Design review of a minibinder against an archaeal ArsR-type protein

A tyrosine on one of the target's helices was the landmark of this site, touched by both helices of the starting binder and lying beside a long, leucine-rich surface. The target was an HTH arsR-type domain-containing protein from Euryarchaeota, and the binder was a 65-residue minibinder.

Target sequence: MLRINSKSTLEYTEELEDVLKALANVNRLLLIYFLASGEMDKISVTQVSKKMGITQPAASQHLKVLKNANILVAQKEGNYIYYHFNRPALEKHHKKIDFIFKCAYAKCNQLERSSCKQTAEREE

Starting binder sequence: QLSEKERRFARILRRAIREFRKLEKEFLEQFEDDDDEEDEEIARALFKAMAAYKLLFIVFEYASQ

The two are predicted to dock like this:
Amino acid sequence: MLRINSKSTLEYTEELEDVLKALANVNRLLLIYFLASGEMDKISVTQVSKKMGITQPAASQHLKVLKNANILVAQKEGNYIYYHFNRPALEKHHKKIDFIFKCAYAKCNQLERSSCKQTAEREE
Amino acid sequence: QLSEKERRFARILRRAIREFRKLEKEFLEQFEDDDDEEDEEIARALFKAMAAYKLLFIVFEYASQ
């Protein structure tokens, strides 16, 4: 039986909760889309405000949330601030997510014969 | 201003977020009678990881079109 270290799991859940909260918003997912699609290499509050039709304070708050979750990095260029992907942090999040899935899979396999059923999967 | 494609994508994202919130409620309700708090915390972490991964997957898949 493989058991996750409870202390390490709690640390991972806190980091992932911040990431999920940052990602559970349509405007912030669209911002990620604009960077991921190559339409913009980096984005500013003014560009977001114009593109999405929202106020500059609202755009700034969305970018700050993504920065605070380590999804974006802010870089000052003169009097302007631009945001771009935090690629090392995104890779780190991917590894943590894979680890959690692997631990969950190992626990499910230990119960396979006695009906390992996940609540997110309707069996009944 | 958002294009038509981007407005359709916003609707897809809004629906995905709504469905994950519904699934989270249903998932956690099944653990209310569970004696093992460590198993419940692992289950919460799994759901959050799955939701974050799926939302990012949707965005990157759409961006690659």
């Amino acid at each position: 039986m493989l058991r996750i270290n409870s202390k390490s799991t709690l640390e991972y859940t806190e980091e992932l909760e911040d990431v999920l909260k940052a990602l559970a918003n349509v405007n912030r997912l669209l911002l990620i889309y604009f960077l991921a699609s190559g339409e913009m290499d980096k984005i500013s509050v003014t560009q977001v405000s114009k593109k999405m039709g929202i106020t500059q304070p609202a755009a700034s708050q969305h970018l700050k949330v993504l920065k605070n979750a380590n999804i974006l990095v802010a870089q000052k260029e003169g009097n302007y601030i631009y945001y771009h992907f935090n690629r090392p942090a995104l890779e780190k999040h991917h590894k943590k997510i894979d680890f959690i899935f692997k631990c969950a899979y190992a626990k499910c396999n230990q119960l396979e014969r006695s009906s390992c059923k996940q609540t997110a999967e309707r069996e009944e | 201003q958002l294009s038509e494609k981007e407005r359709r994508f916003a609707r897809i994202l809004r629906r995905a977020i709504r469905e994950f919130r519904k699934l989270e409620k249903e998932f956690l309700e099944q653990f209310e009678d569970d004696d093992d708090e460590e198993d419940e915390e692992i289950a919460r972490a799994l759901f959050k990881a799955m939701a974050a991964y799926k939302l990012l997957f949707i965005v990157f898949e759409y961006a690659s079109q």

All structures and effects described here were computed, and none was measured in an experiment.

The binder's N-terminal loop made backbone hydrogen bonds with target Lys50 and Lys51. Its first helix covered the target from Ala24 to Phe34, including that tyrosine, Tyr33. Its second helix ran from target Thr9 past Leu20 and Ile97 to Tyr33 and Ala36. Each candidate was built on the current lead and compared with it.

The first candidate combined F27W and Q30E, and predicted binding was essentially unchanged. Neither first-helix position had a lasting contact with the target before or after, which probably explains why a larger ring and a new charge mattered so little. The starting design remained the current lead.

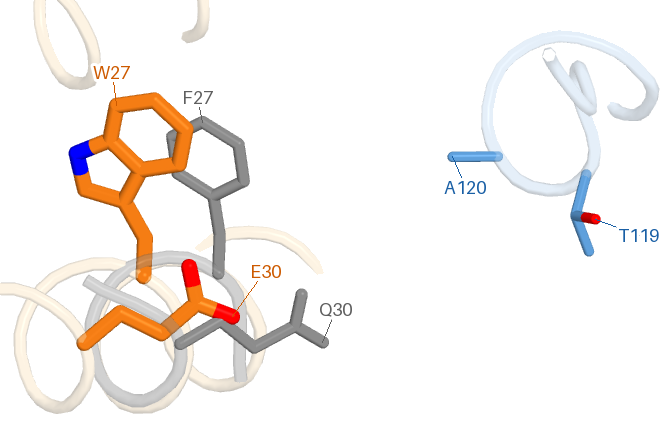
F27W and Q30E with target Thr119 and Ala120, showing old side chains in gray, new ones in orange and target residues in blue. These views use one predicted model apiece and draw its polar contacts as dashes; the text counts only contacts that most of the models share.

With A10K and A52W, the modelled interaction got weaker. Both alanines had only grazed the target. Lys10 in the first helix now lay against target Val26 and Leu30, and Trp52 in the second against Val19, Leu20, Leu23 and Ile97. However, binder Leu2, Leu13 and Ala49 lost contacts, so the added bulk may have nudged the binder out of place.

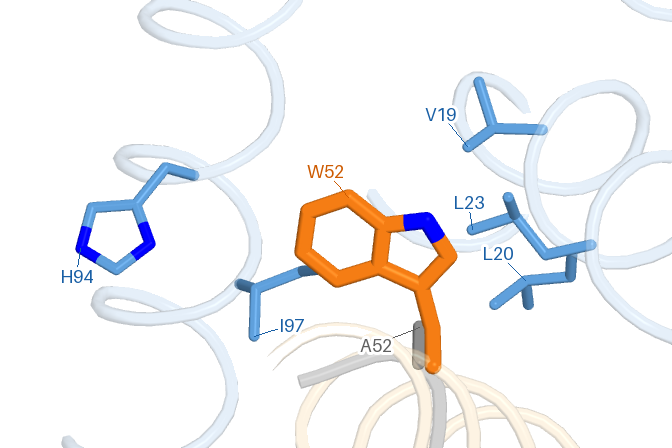
A52W among target Val19, Leu20, Leu23, His94 and Ile97.

L2Q with D36V greatly reduced predicted binding, and the binder could no longer be placed reliably. Both positions lay in loops, where Asp36 had no stable contact and Leu2 bonded to target Lys51 through the backbone. Glutamine could make that same bond, so the contacts did not explain the loss.

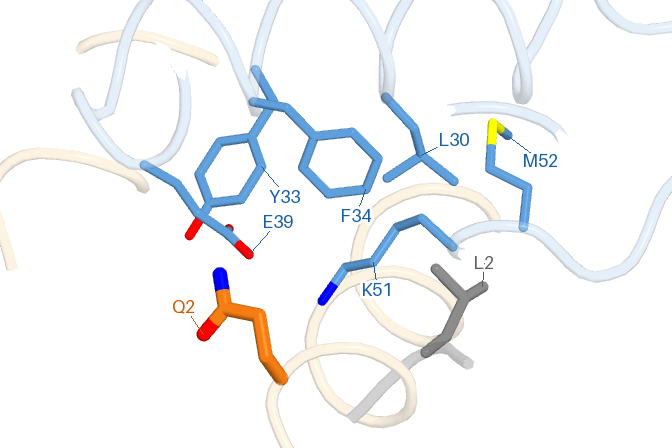
L2Q overlaid on the earlier pose, with target Leu30, Tyr33, Phe34 and Lys51.

E6I, tried alone, had a strongly negative predicted effect and left the binding geometry uncertain. Glu6 in the binder's first helix had rested on target Phe34 and formed a salt bridge with Lys51. Isoleucine removed a like-charge pairing with target Glu39, but losing the bridge, or adding a branched side chain, apparently cost far more.

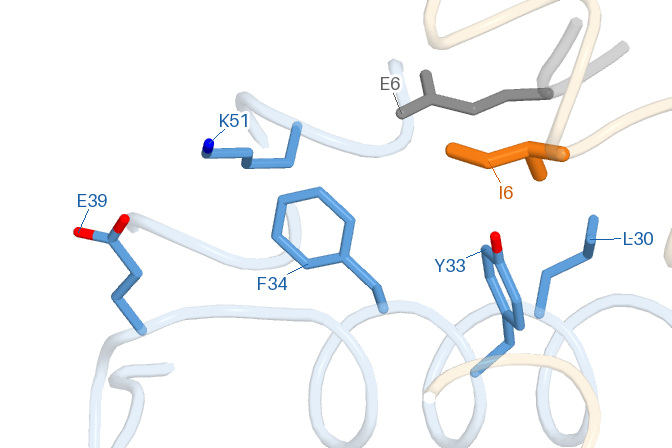
E6I beside target Phe34, Glu39 and Lys51.

The candidate carrying L2A and V59I was predicted to bind much more weakly, with no dependable model of the complex. Binder Val59, late in the second helix, had nestled among target Leu29, Ile32 and Tyr33. An extra methyl group may have crowded that spot, although shortening binder Leu2 could also have been responsible.

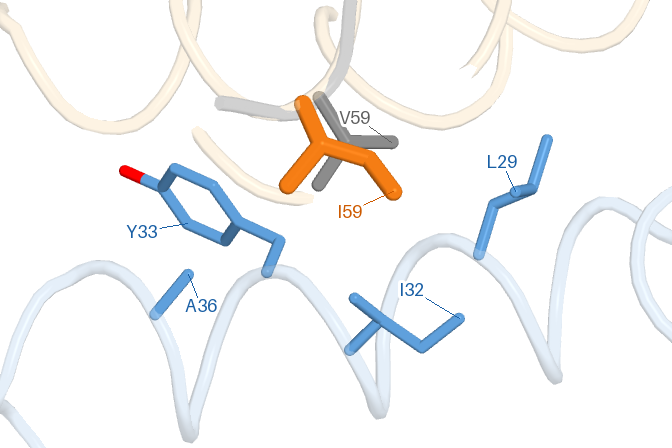
V59I overlaid on the earlier pose, with target Leu29, Ile32, Tyr33 and Ala36.

Q30S and A63P together reduced predicted binding. Binder position 30 stayed out of the interface. Ala63, at the end of the second helix, had touched target Tyr33, Ala36 and Ser37, whereas proline only brushed Tyr33. Proline cannot donate a backbone hydrogen bond and may have distorted that turn.

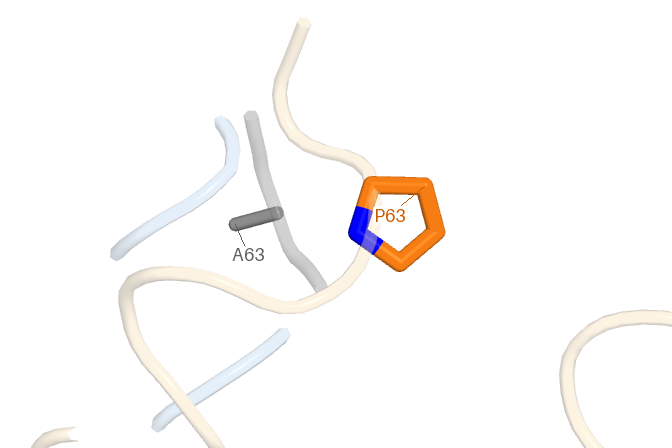
A63P with the old binder overlaid on the new pose, and no target residue near enough to draw.

Pairing E6D with A49K made the modelled interaction far weaker, and no trustworthy arrangement emerged. Aspartate kept the charge facing target Lys51, though with less reach. Binder Ala49, in the second helix, had sat against target Ile97 and Ile100, so burying a lysine there seemed the likelier cause.

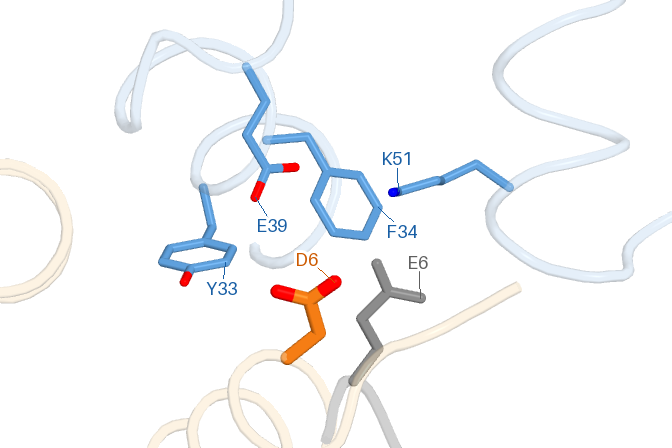
E6D near target Tyr33, Phe34, Glu39 and Lys51.

For E41G with V59L, the predicted effect was strongly negative, leaving the binder's position unresolved. Glycine removed the side chain that had touched target Leu10 and may have loosened the start of the second helix. Leucine, though hydrophobic, may have fitted poorly in the valine's space by target Ile32. The two effects could not be separated.

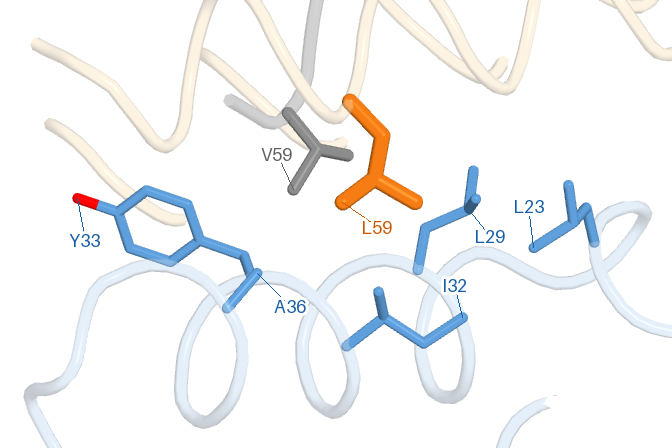
V59L among target Leu23, Leu29, Ile32, Tyr33 and Ala36.

L13F and I17F, a turn apart in the first helix, sharply reduced predicted binding and gave no credible docking. Binder Leu13 had contacted target Val26, Leu29 and Leu30, while Ile17 had met Ala24, Asn25, Val26 and Leu29. Two rigid rings were probably too bulky for such close packing.

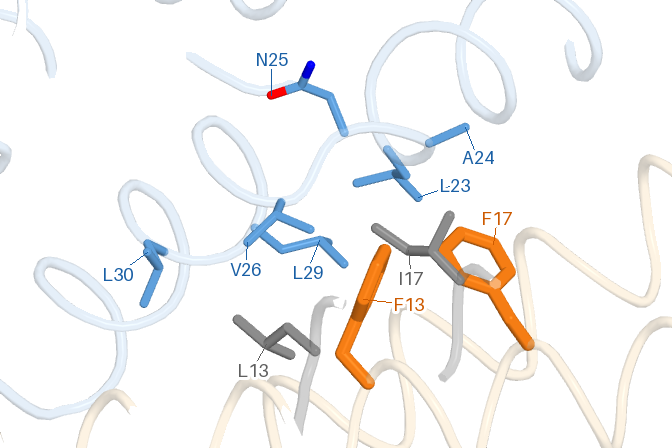
L13F and I17F facing target Ala24, Asn25, Val26, Leu29 and Leu30.

With A63K alone, the binder was predicted to bind more weakly. Lysine kept the contacts with target Tyr33, Ala36 and Ser37 and added a hydrogen bond to the Ala36 backbone. Yet the binder's N-terminal loop lost backbone bonds to target Lys50 and Lys51, suggesting that a long side chain here was accommodated at the loop's expense.

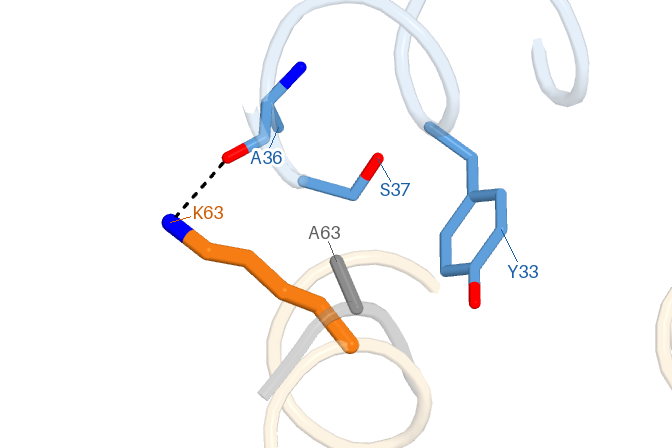
A63K against target Tyr33, Ala36 and Ser37.

L46W and A51M, both in the second helix, left predicted binding about the same. Leu46 had touched target Ile100, Phe101 and Ala104, but tryptophan kept only Ala104. Binder position 51 exchanged target Leu20 for Ala24. The larger side chains seemed merely to redistribute the packing, and the starting design was still the current lead.

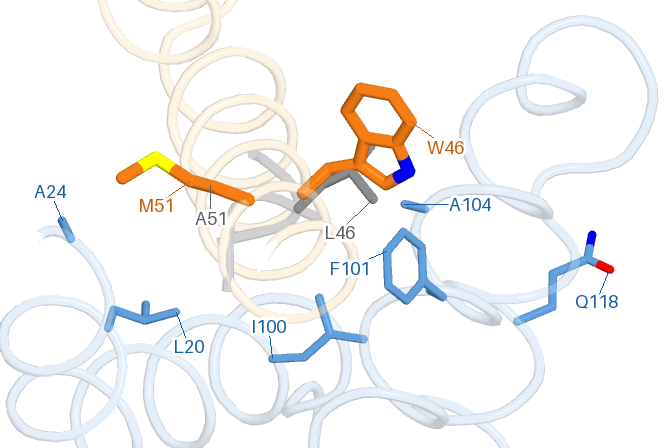
L46W and A51M with target Leu20, Ala24, Ile100, Phe101 and Ala104.

A52L and Y53R, in the middle of the second helix, improved predicted binding. Where alanine had scarcely reached the target, Leu52 engaged its Leu16, Val19, Leu20, Leu23 and Ile97. Arg53 kept the tyrosine's contact with target Ile97 and traded His94 for Phe101. Leucine plausibly filled this hydrophobic hollow more comfortably than tryptophan had, although neither was tested alone. Both mutations entered the current lead.

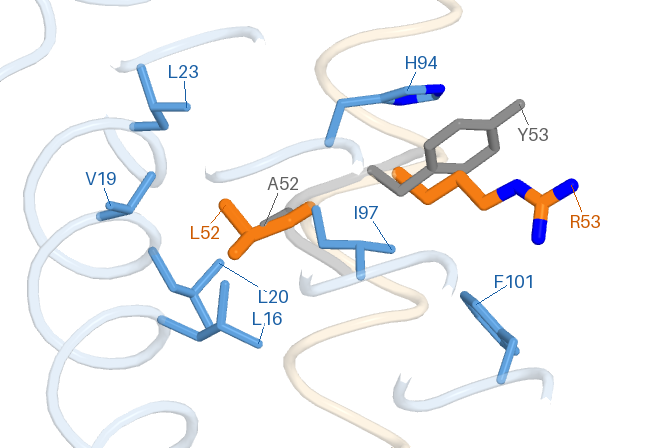
A52L and Y53R with target Leu16, Val19, Leu20, Leu23, Ile97 and Phe101.

Adding F9Y and L13F to the first helix weakened the modelled interaction. Position 9 stayed on target Tyr33, and Phe13 reached that ring too while retaining target Leu29 and Leu30. Binder Tyr62 lost its own hold on Tyr33, which suggested that the aromatic side chains were competing for room.

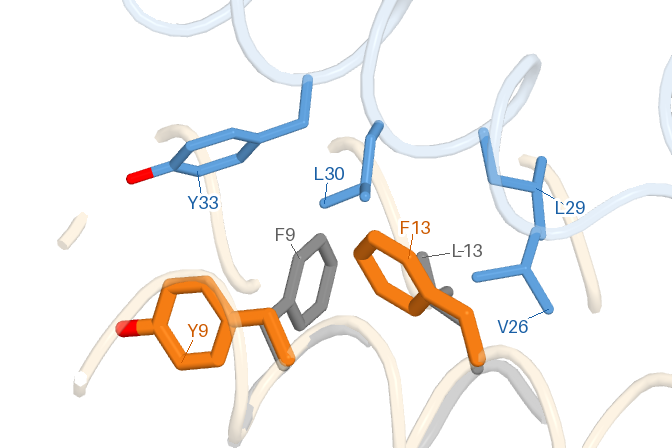
F9Y and L13F beside target Val26, Leu29, Leu30 and Tyr33.

L2E combined with A63K had a large negative predicted effect, and the complex could not be modelled with confidence. A63K alone had earlier cost the loop bond between binder Leu2 and target Lys51. The steeper drop here hinted that replacing the leucine did further harm, though the current lead had changed in between.

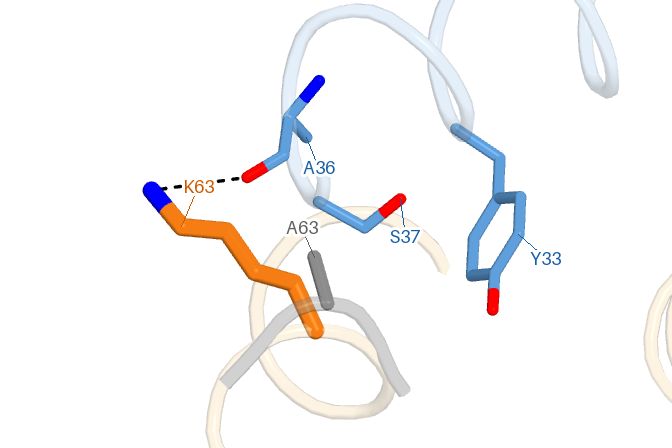
A63K alongside target Tyr33, Ala36 and Ser37.

L56Y made no appreciable difference to predicted binding. This second-helix position kept its contact with target Leu23, and the tyrosine also reached Leu90 and His94 and hydrogen-bonded to His93. The cost of burying a hydroxyl may have offset those gains. The mutation was not carried forward.

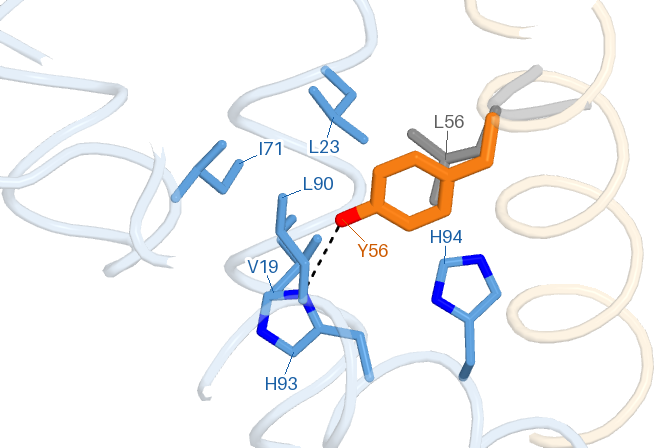
L56Y near target Leu23, Leu90, His93 and His94.

With E41L and A45M, early in the second helix, the modelled interaction got stronger. Glu41 had no persistent contact in the current lead, whereas leucine lay on target Thr9 and Leu10. Ala45 had touched target Thr13, and methionine instead extended to Thr9, Tyr12 and Ile100. Together they probably lengthened the hydrophobic interface, and both joined the current lead.

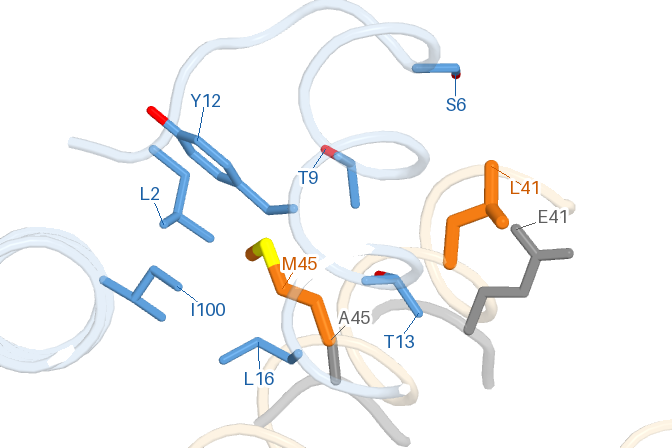
E41L and A45M with target Thr9, Tyr12, Thr13 and Ile100.

A candidate with V59A and F60Y was predicted to bind far more weakly, and its placement became unreliable. Alanine would have left a gap by target Leu29, Ile32 and Tyr33, while tyrosine added a polar group to the ring that had touched target Ala36. Either could have unsettled this end of the second helix.

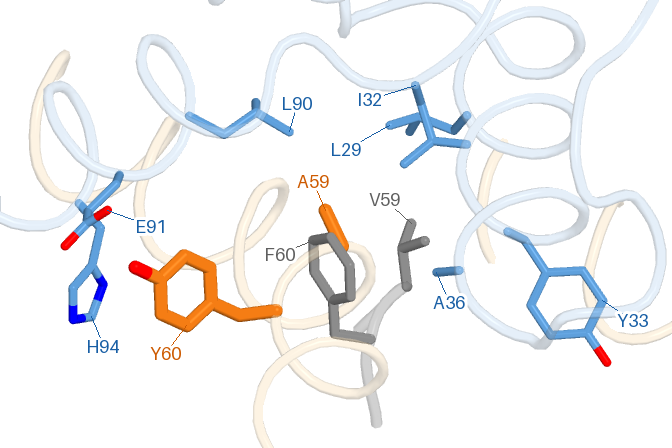
V59A and F60Y overlaid on the earlier pose, with target Leu29, Ile32, Tyr33 and Ala36.

K48Y, tried alone, had a positive predicted effect. Lys48 in the second helix had lain along target Thr13, Leu16 and Glu17, forming a salt bridge with the glutamate. Tyrosine gave up that bridge and covered Leu16, Glu17 and Leu20. Binder Phe20 also gained contact with target Leu20 and Ala24, and binder Arg44 with Thr13. A broad ring apparently suited this leucine-lined surface better than a charge, and this candidate became the current lead.

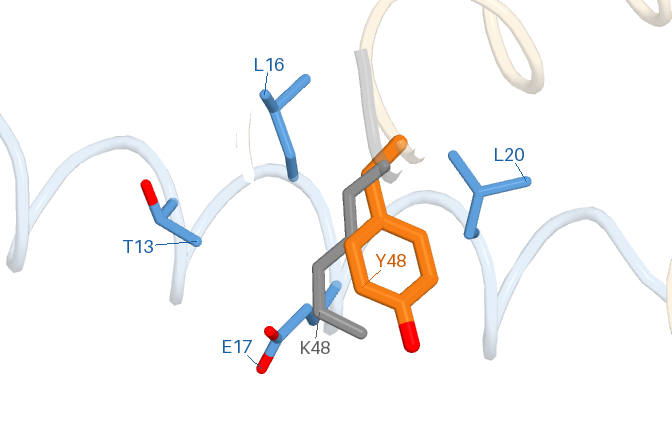
K48Y against target Thr13, Leu16, Glu17 and Leu20.

E6D with I42R left predicted binding effectively unchanged, and neither was kept. Asp6 preserved the contact with target Phe34 and the salt bridge with Lys51, still close to Glu39. In the second helix, Arg42 replaced an unengaged isoleucine, touching target Thr9 and bonding to the Ile4 backbone. Aspartate's apparent tolerance pointed to A49K as the cause of their earlier joint loss, though Arg42 might have masked a cost here.

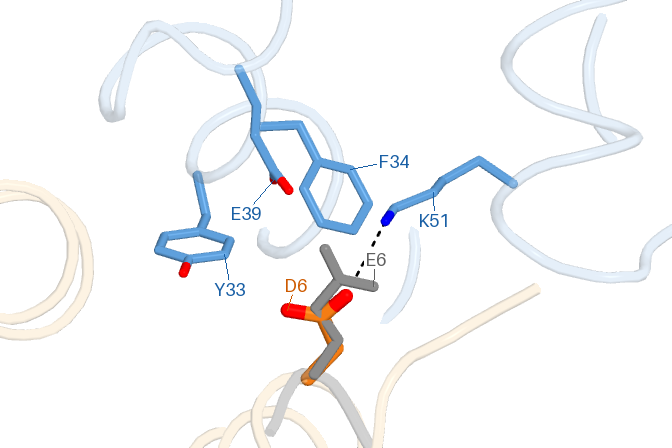
E6D with target Tyr33, Phe34, Glu39 and Lys51.

The best design overall carried E41L, A45M, K48Y, A52L and Y53R, all in the second helix. It was predicted to bind much more tightly than the starting design, and its interface was modelled with confidence.

Final binder sequence: QLSEKERRFARILRRAIREFRKLEKEFLEQFEDDDDEEDELIARMLFYAMALRKLLFIVFEYASQ

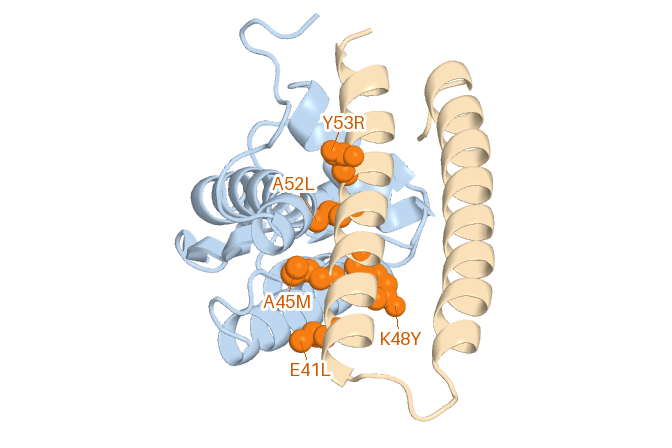
The whole final complex, with the target in pale blue, the binder in pale orange and the mutated side chains as orange spheres.

The predictions favored a binder whose second helix laid substantial nonpolar side chains along the target from Thr9 to Leu23 and against Ile97, Ile100 and Phe101. That meant leucine at 41 with methionine at 45, leucine at 52 with arginine at 53, and tyrosine at 48, the only gain traced to a single mutation. At the other end, they favored an acidic residue at binder position 6 facing target Lys51, along with retaining binder Leu2, the aliphatic Leu13 and Ile17, and the compact Val59 and Ala63 beside target Tyr33.

The predictions disfavored isoleucine at binder position 6 and lysine at 63. Less certainly, because these came in pairs, they also argued against a charge at 49, tryptophan at 52, proline at 63, rings at 13 and 17, and resizing Val59. Extra contacts alone did not ensure a predicted gain: added bulk helped along the early and middle second helix, while the region around target Tyr33 fared best with its original packing.